Substitutions in an antibody Fv directed at an Acinetobacter CDI immunity protein

The surface covered by the antibody consisted of two helical stretches and their connecting loop on the target, a CDI immunity protein domain-containing protein from Acinetobacter. All structures and binding outcomes described here were computational predictions, and none was measured experimentally.

Target sequence: MWLENVQNYYFVNGYHDLYHILKETISTNKMNYLNILFHISNGYGITSSEGCGFGLEQDYDHPEEFINIQFFMGDMQSSTMELCNFFETLVKTSECYLDTYPTDKKKIHEYIDKIRQKYT

Starting Fv: VH: QVQLVQSGAEVKKPGASVKVSCKGSGYNFTSGYLHWVRQAPGQRLEWIGEINPLVGFTKYNQKFKGRVTLTVDISASTAYMELSSLRSEDTAVYYCAREDFEGDGDAALEIWGQGTLVTVSS VL: DVVMTQSPLSLPVTPGEPASISCRSSQSVVAKNGINLLNWYLQKPGQSPQLLIYGASNRASGVPDRFSGSGSGTDFTLKISRVEAEDVGVYYCMQSLKFPSTFGQGTKVEIK

This is the structural model for those sequences.
Amino acid sequence: MWLENVQNYYFVNGYHDLYHILKETISTNKMNYLNILFHISNGYGITSSEGCGFGLEQDYDHPEEFINIQFFMGDMQSSTMELCNFFETLVKTSECYLDTYPTDKKKIHEYIDKIRQKYT
Amino acid sequence: QVQLVQSGAEVKKPGASVKVSCKGSGYNFTSGYLHWVRQAPGQRLEWIGEINPLVGFTKYNQKFKGRVTLTVDISASTAYMELSSLRSEDTAVYYCAREDFEGDGDAALEIWGQGTLVTVSS
Amino acid sequence: DVVMTQSPLSLPVTPGEPASISCRSSQSVVAKNGINLLNWYLQKPGQSPQLLIYGASNRASGVPDRFSGSGSGTDFTLKISRVEAEDVGVYYCMQSLKFPSTFGQGTKVEIK
Repeated sequence: MWLENVQNYYFVNGYHDLYHILKETISTNKMNYLNILFHISNGYGITSSEGCGFGLEQDYDHPEEFINIQFFMGDMQSSTMELCNFFETLVKTSECYLDTYPTDKKKIHEYIDKIRQKYT
Repeated sequence: QVQLVQSGAEVKKPGASVKVSCKGSGYNFTSGYLHWVRQAPGQRLEWIGEINPLVGFTKYNQKFKGRVTLTVDISASTAYMELSSLRSEDTAVYYCAREDFEGDGDAALEIWGQGTLVTVSS
Repeated sequence: DVVMTQSPLSLPVTPGEPASISCRSSQSVVAKNGINLLNWYLQKPGQSPQLLIYGASNRASGVPDRFSGSGSGTDFTLKISRVEAEDVGVYYCMQSLKFPSTFGQGTKVEIK
């Protein structure tokens, strides 16, 4: 699976929750990576098939209360992640994705640009 | 009209570095990849690498990895290629070329700079 | 690296006659979506390369309809239905599916 090629980046930085949510969601075919970025670009988080996930501003009743990524594992809050680190991690992950799916350059660029405008 | 205008010819000694600029105009500078390609005298075109100006993604031909660095200055709409530890074999015309995401071609280099001759001689 | 092999390497033509250039890749250059990431460029004497054909068979904007591309997978052809004096130069095929992108040796087309 292509995502494993970026696993070390996630683990060295302590982003284990995000890695596992992405891996589970993609490996179970719940969403592919382009779908995940599309949702994120529109301000929505994702939930894996195992009920682990995160929300973004559009998942909040009051979007102004959204300040960072708060990962949940079922009913429990787990780690948090700053938005700048979240964006940088998506950039790195997207670069890895394009090594396997080079014909998706245009869509990746579009979604990353929207995410950049939101969180940087 | 879309243009890529490169810096002028350079003469360098072996072991030196060269930095070639490529200024884009007439389009959104971040809307596609910029590629670098060289052509030694009488030789085929050779792909050096690419950069995404929006987020800084780079890929380098392994032949040049460790010696080549691609950068951009978005505010100046300018890309740069720096090649270090120059050898006589690096004598070539160096081109920048644009892969446009708003055009019709997949991975096509639609617009090319005029080329920059780099001569490496002792 | 994917090796791109062109033939012939030199192609003298009589004006008004057709020309055909072959390009063969050492590996398939068809993407999962069915698109052949195979492009053709013309480098006229003293000029930068210019795009002629993208996706194996699509003419770039402003390219005359006497140019056509065909082929799939590993075998590709560029045809010029009637060669004109302005068509002289070196023609290159390029694959962009497999890292690193690679070019053929070039085919020099010149008037007899």

Residues were numbered sequentially along each chain, without an antibody numbering scheme. Antibody positions are marked heavy or light, and all others belong to the target. In the starting model, heavy E50 and heavy E99 formed salt bridges with K105, while CDR-H2 lay across the helices. Each mutant was built on the current lead, initially the starting Fv, and compared with it.

1. Heavy T30H with light A31N underperformed the starting Fv by a wide margin in silico. Heavy T30 had made a backbone hydrogen bond to H109, and light A31 had grazed T103. The mutant could not be placed reliably on the target, and the effects of the two substitutions could not be separated.

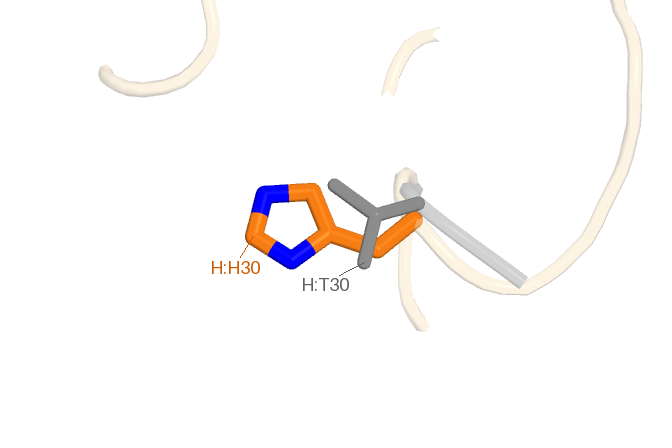
Heavy T30H overlaid on the earlier pose, with the old side chain gray and the new one orange; target residues, blue in other close-ups, are too distant to appear. Throughout, dashed lines are the polar contacts of just the one model drawn; the description keeps to bonds found in a majority of the models.

2. Heavy Y33F/T58S also fell far below the current lead in silico. Heavy Y33 had rested against K105, whereas heavy T58 had only skimmed E95. The substitutions removed just a hydroxyl and a methyl group, yet no dependable binding mode emerged. Either group, or both, may have mattered.

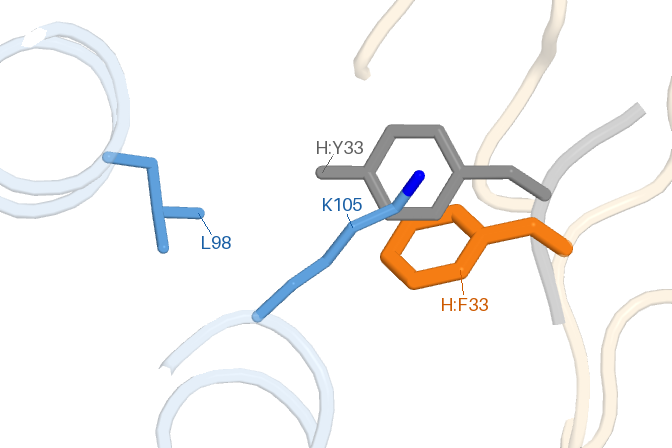
Heavy Y33F with target L98 and K105.

3. Heavy F101Y underperformed in silico. The phenylalanine, in CDR-H3, had lain against K105, K106 and H109 and made a backbone hydrogen bond to K106. The mutant's placement was uncertain, but the site may have had little room for an added hydroxyl.

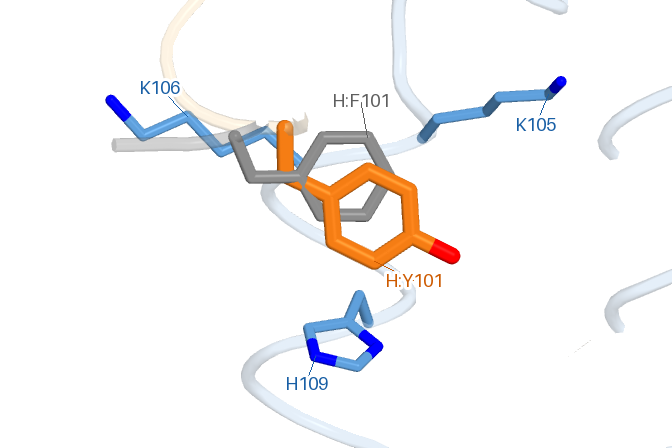
Heavy F101Y with target K105, K106 and H109.

4. With heavy E99V, computed performance dropped sharply. Valine could not reproduce the salt bridge between this CDR-H3 glutamate and K105, and no trustworthy complex was obtained. The target lysine probably needed a countercharge here.

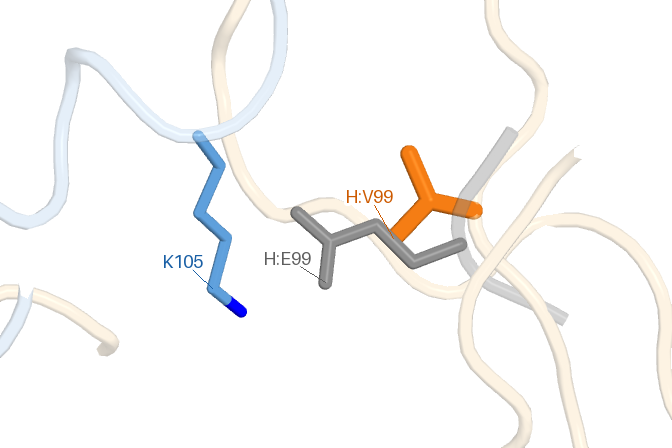
Heavy E99V overlaid on the earlier pose, with target K105.

5. Light L97F performed on a par with the current lead in silico and was not retained. Both side chains only brushed P102 from CDR-L3, so the larger ring apparently found little extra surface to bury.

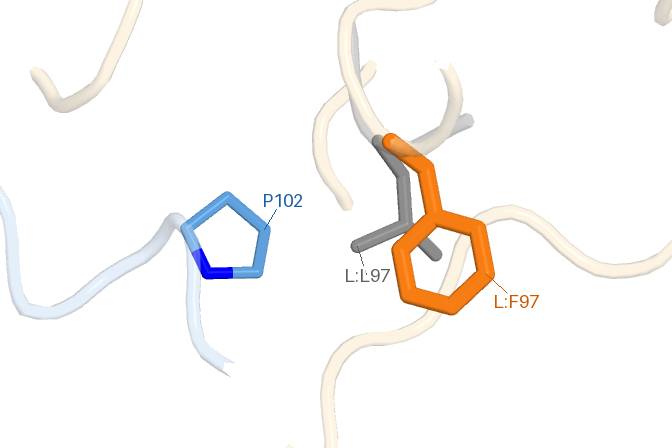
Light L97F with target P102.

6. Heavy V55G/E99Q underperformed severely in silico, leaving the starting Fv as the current lead. Glycine removed the side chain that had met V91, and glutamine removed the charge paired with K105. The resulting pose was unreliable. The outcome agreed with mutant 4 in suggesting a need for an acid at heavy 99, although the glycine could also have contributed.

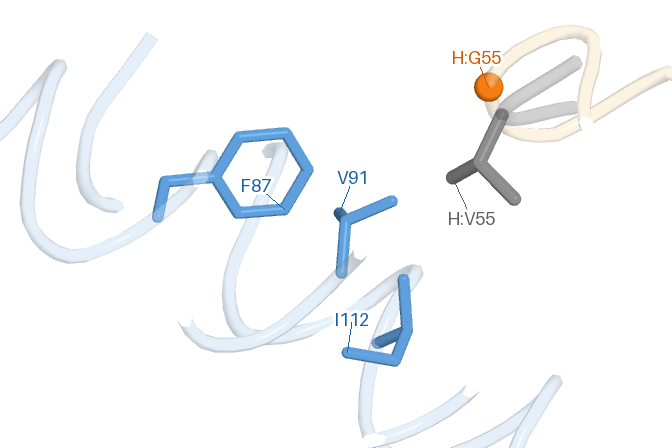
Heavy V55G overlaid on the earlier pose, with target F87, V91 and I112.

7. Heavy F101W underperformed the current lead in silico. No well-defined complex showed whether tryptophan could preserve the contacts with K105, K106 and H109. Since tyrosine had also fared worse, the site seemed to prefer phenylalanine to larger aromatic side chains bearing a polar group.

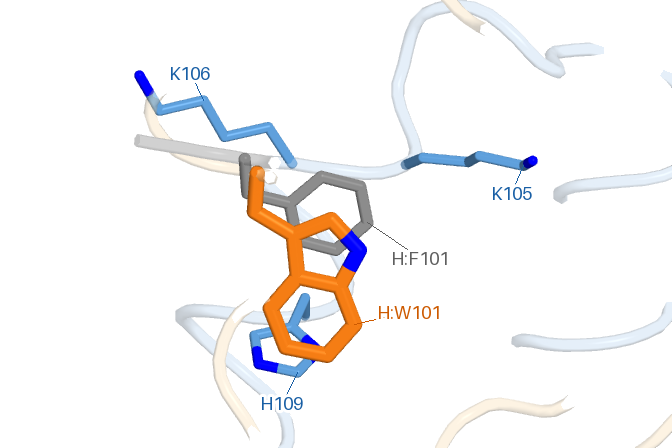
Heavy F101W overlaid on the earlier pose, with target K105, K106 and H109.

8. Heavy F57V with light K32N outperformed the starting Fv in silico and became the current lead. Heavy F57 had spanned V91, S94, E95 and L98, of which valine kept only E95. In CDR-L1, light K32 had scarcely reached Y101, whereas asparagine settled against it and hydrogen-bonded to the backbone of T100. The shorter, neutral amide may have suited the target loop better, but neither substitution was tested alone.

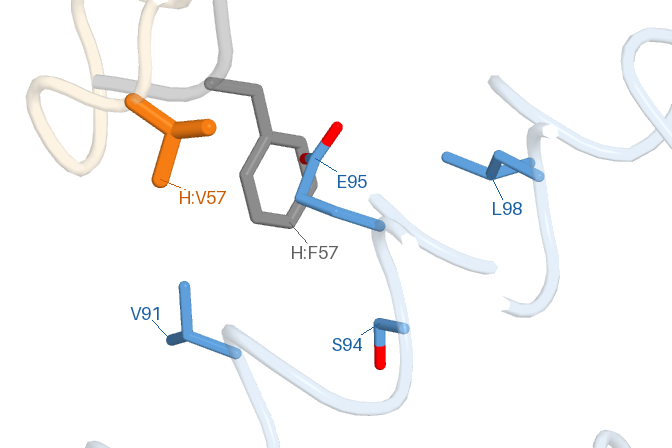
Heavy F57V with target V91, S94, E95 and L98.

9. Heavy L54Q greatly underperformed the new lead in silico. The CDR-H2 leucine had lain along H109, D113 and R116, and glutamine exchanged this packing for a hydrogen bond to D113. Nearby, K105 gained contact with heavy Y33 but lost it with heavy F101. The polar bond was probably poor compensation for nonpolar coverage of the helix.

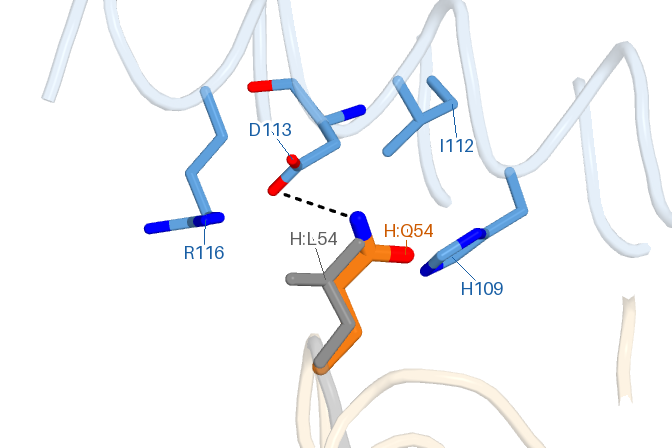
Heavy L54Q with target H109, I112, D113 and R116.

10. Heavy G105S left computed performance essentially unchanged and was set aside. The CDR-H3 glycine had made glancing contact with P102 and T103, while serine made no consistent contact. Heavy Y33 gained packing against K105, as did light L37 against T103, but heavy E99 lost its packing against K105. These shifts may have offset one another.

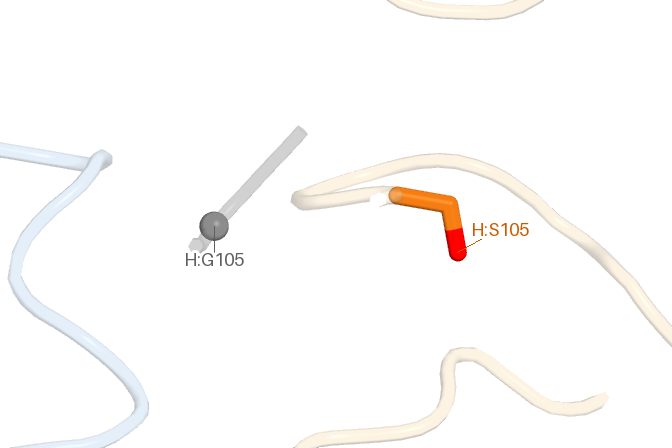
Heavy G105S, with the old binder overlaid on the new pose and no target residue near enough to draw.

11. Heavy A107L outperformed the current lead in silico and was carried forward. Alanine had just reached K105, and leucine extended this faint contact to P102. Interactions seen in the starting model also returned: heavy Y33 against K105, the salt bridge from heavy E50 to K105, and light L37 against T103. The larger CDR-H3 side chain may therefore have acted mainly by steadying the surrounding interface.

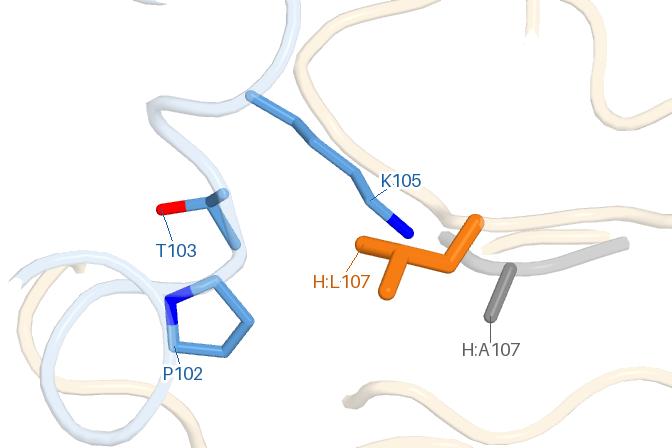
Heavy A107L with target P102, T103 and K105.

12. Light S101W gave a mutant that outperformed the current lead in silico and replaced it. The CDR-L3 serine had no persistent contact with the target, and tryptophan approached K105 only marginally, while heavy F101 recovered its backbone hydrogen bond to K106. Direct contact explained little of the gain, and the indole may instead have supported neighboring loops.

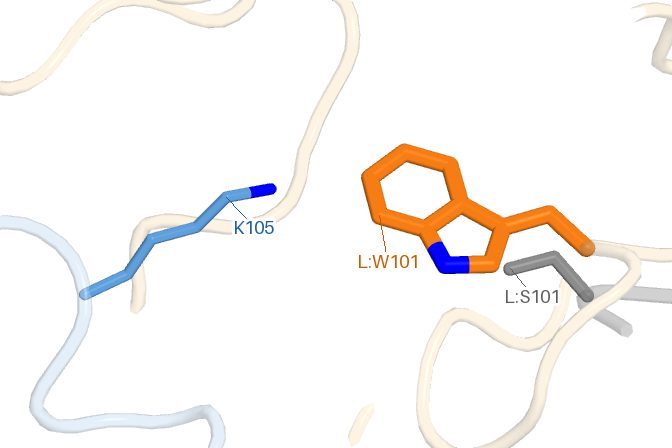
Light S101W with target K105.

13. Heavy T30R roughly matched the current lead in silico and was not adopted. The backbone hydrogen bond to H109 survived. Arginine added packing against R116 but brought two positive charges together, which plausibly cancelled the benefit.

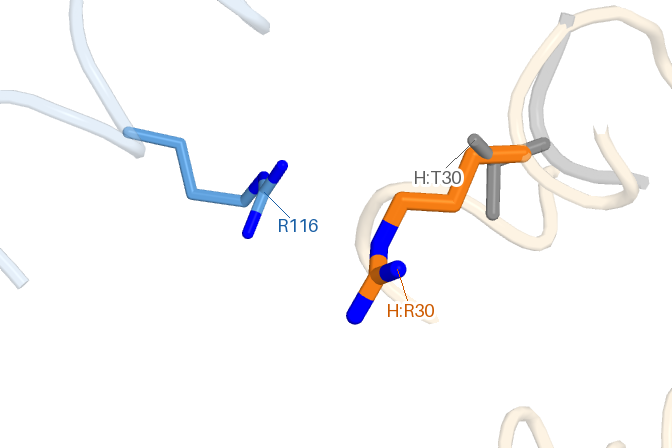
Heavy T30R with target R116.

14. The heavy V55L mutant underperformed in silico. Leucine kept valine's contacts with F87 and V91 and also reached I112, but heavy L54 lost its own contact with I112. The longer side chain appeared to compete with its neighbor for the same hydrophobic surface.

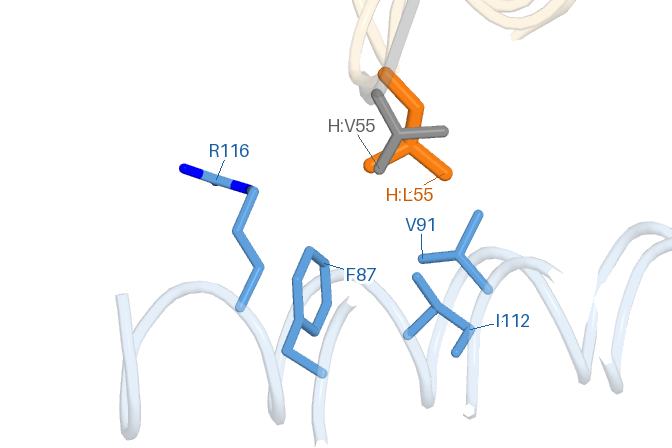
Heavy V55L with target F87, V91, I112 and R116.

15. Heavy V57H fell short of the current lead in silico. Histidine preserved the packing against E95 and added a hydrogen bond to it, so the contacts did not account for the decline. A cost of accommodating the larger, more polar ring was one possibility.

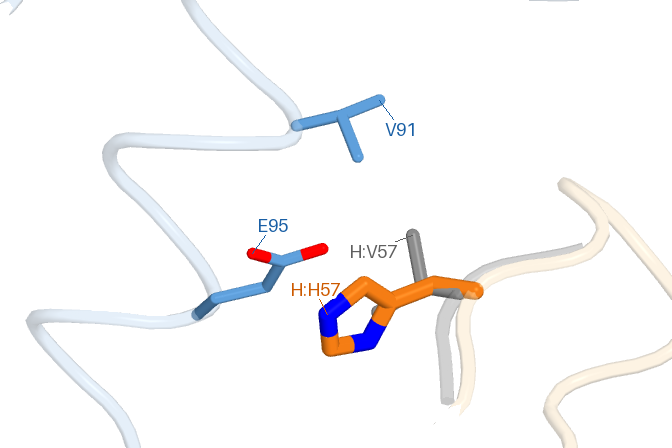
Heavy V57H with target V91 and E95.

The best design overall was mutant 12, which carried heavy F57V/A107L and light K32N/S101W and far outperformed the starting Fv in silico. In its confidently predicted interface, heavy L107 sat closely against P102, T103 and K105.

Final Fv: VH: QVQLVQSGAEVKKPGASVKVSCKGSGYNFTSGYLHWVRQAPGQRLEWIGEINPLVGVTKYNQKFKGRVTLTVDISASTAYMELSSLRSEDTAVYYCAREDFEGDGDLALEIWGQGTLVTVSS VL: DVVMTQSPLSLPVTPGEPASISCRSSQSVVANNGINLLNWYLQKPGQSPQLLIYGASNRASGVPDRFSGSGSGTDFTLKISRVEAEDVGVYYCMQSLKFPWTFGQGTKVEIK

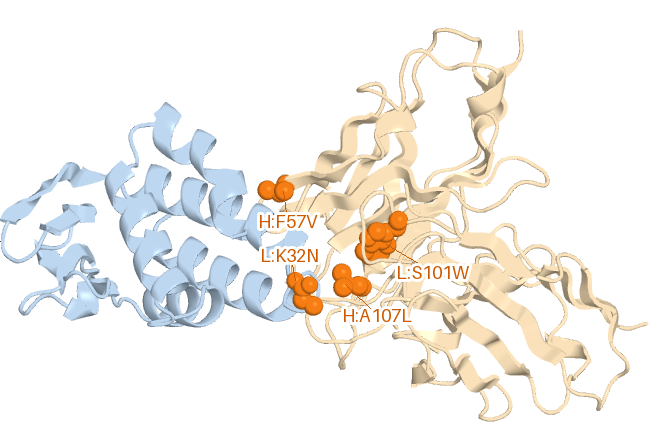
The final complex, with the target pale blue, the binder pale orange and the side chains that differ from the start as orange spheres.

Taken together, the predictions favored a binder that enclosed K105, with glutamates at heavy 50 and 99 pairing with its charge and heavy Y33, heavy F101 and heavy L107 packed around it. Along the helices, they favored leucine at heavy 54 and valine at heavy 55 and 57, accompanied by hydrogen bonds from heavy T30 and heavy N52 to H109 and a salt bridge from heavy K59 to D99. The preferred light chain met the target loop through light N32, light N33 and light L37, and carried a bulky tryptophan at light 101. The substitutions at heavy 57 and light 32 were supported over the original residues only as a pair.

The predictions disfavored removing the charge at heavy 99, enlarging the aromatic side chain at heavy 101 or lengthening the side chain at heavy 55. They also argued against exchanging aliphatic residues for polar ones at heavy 54 and 57, where computed performance declined even though a new hydrogen bond formed.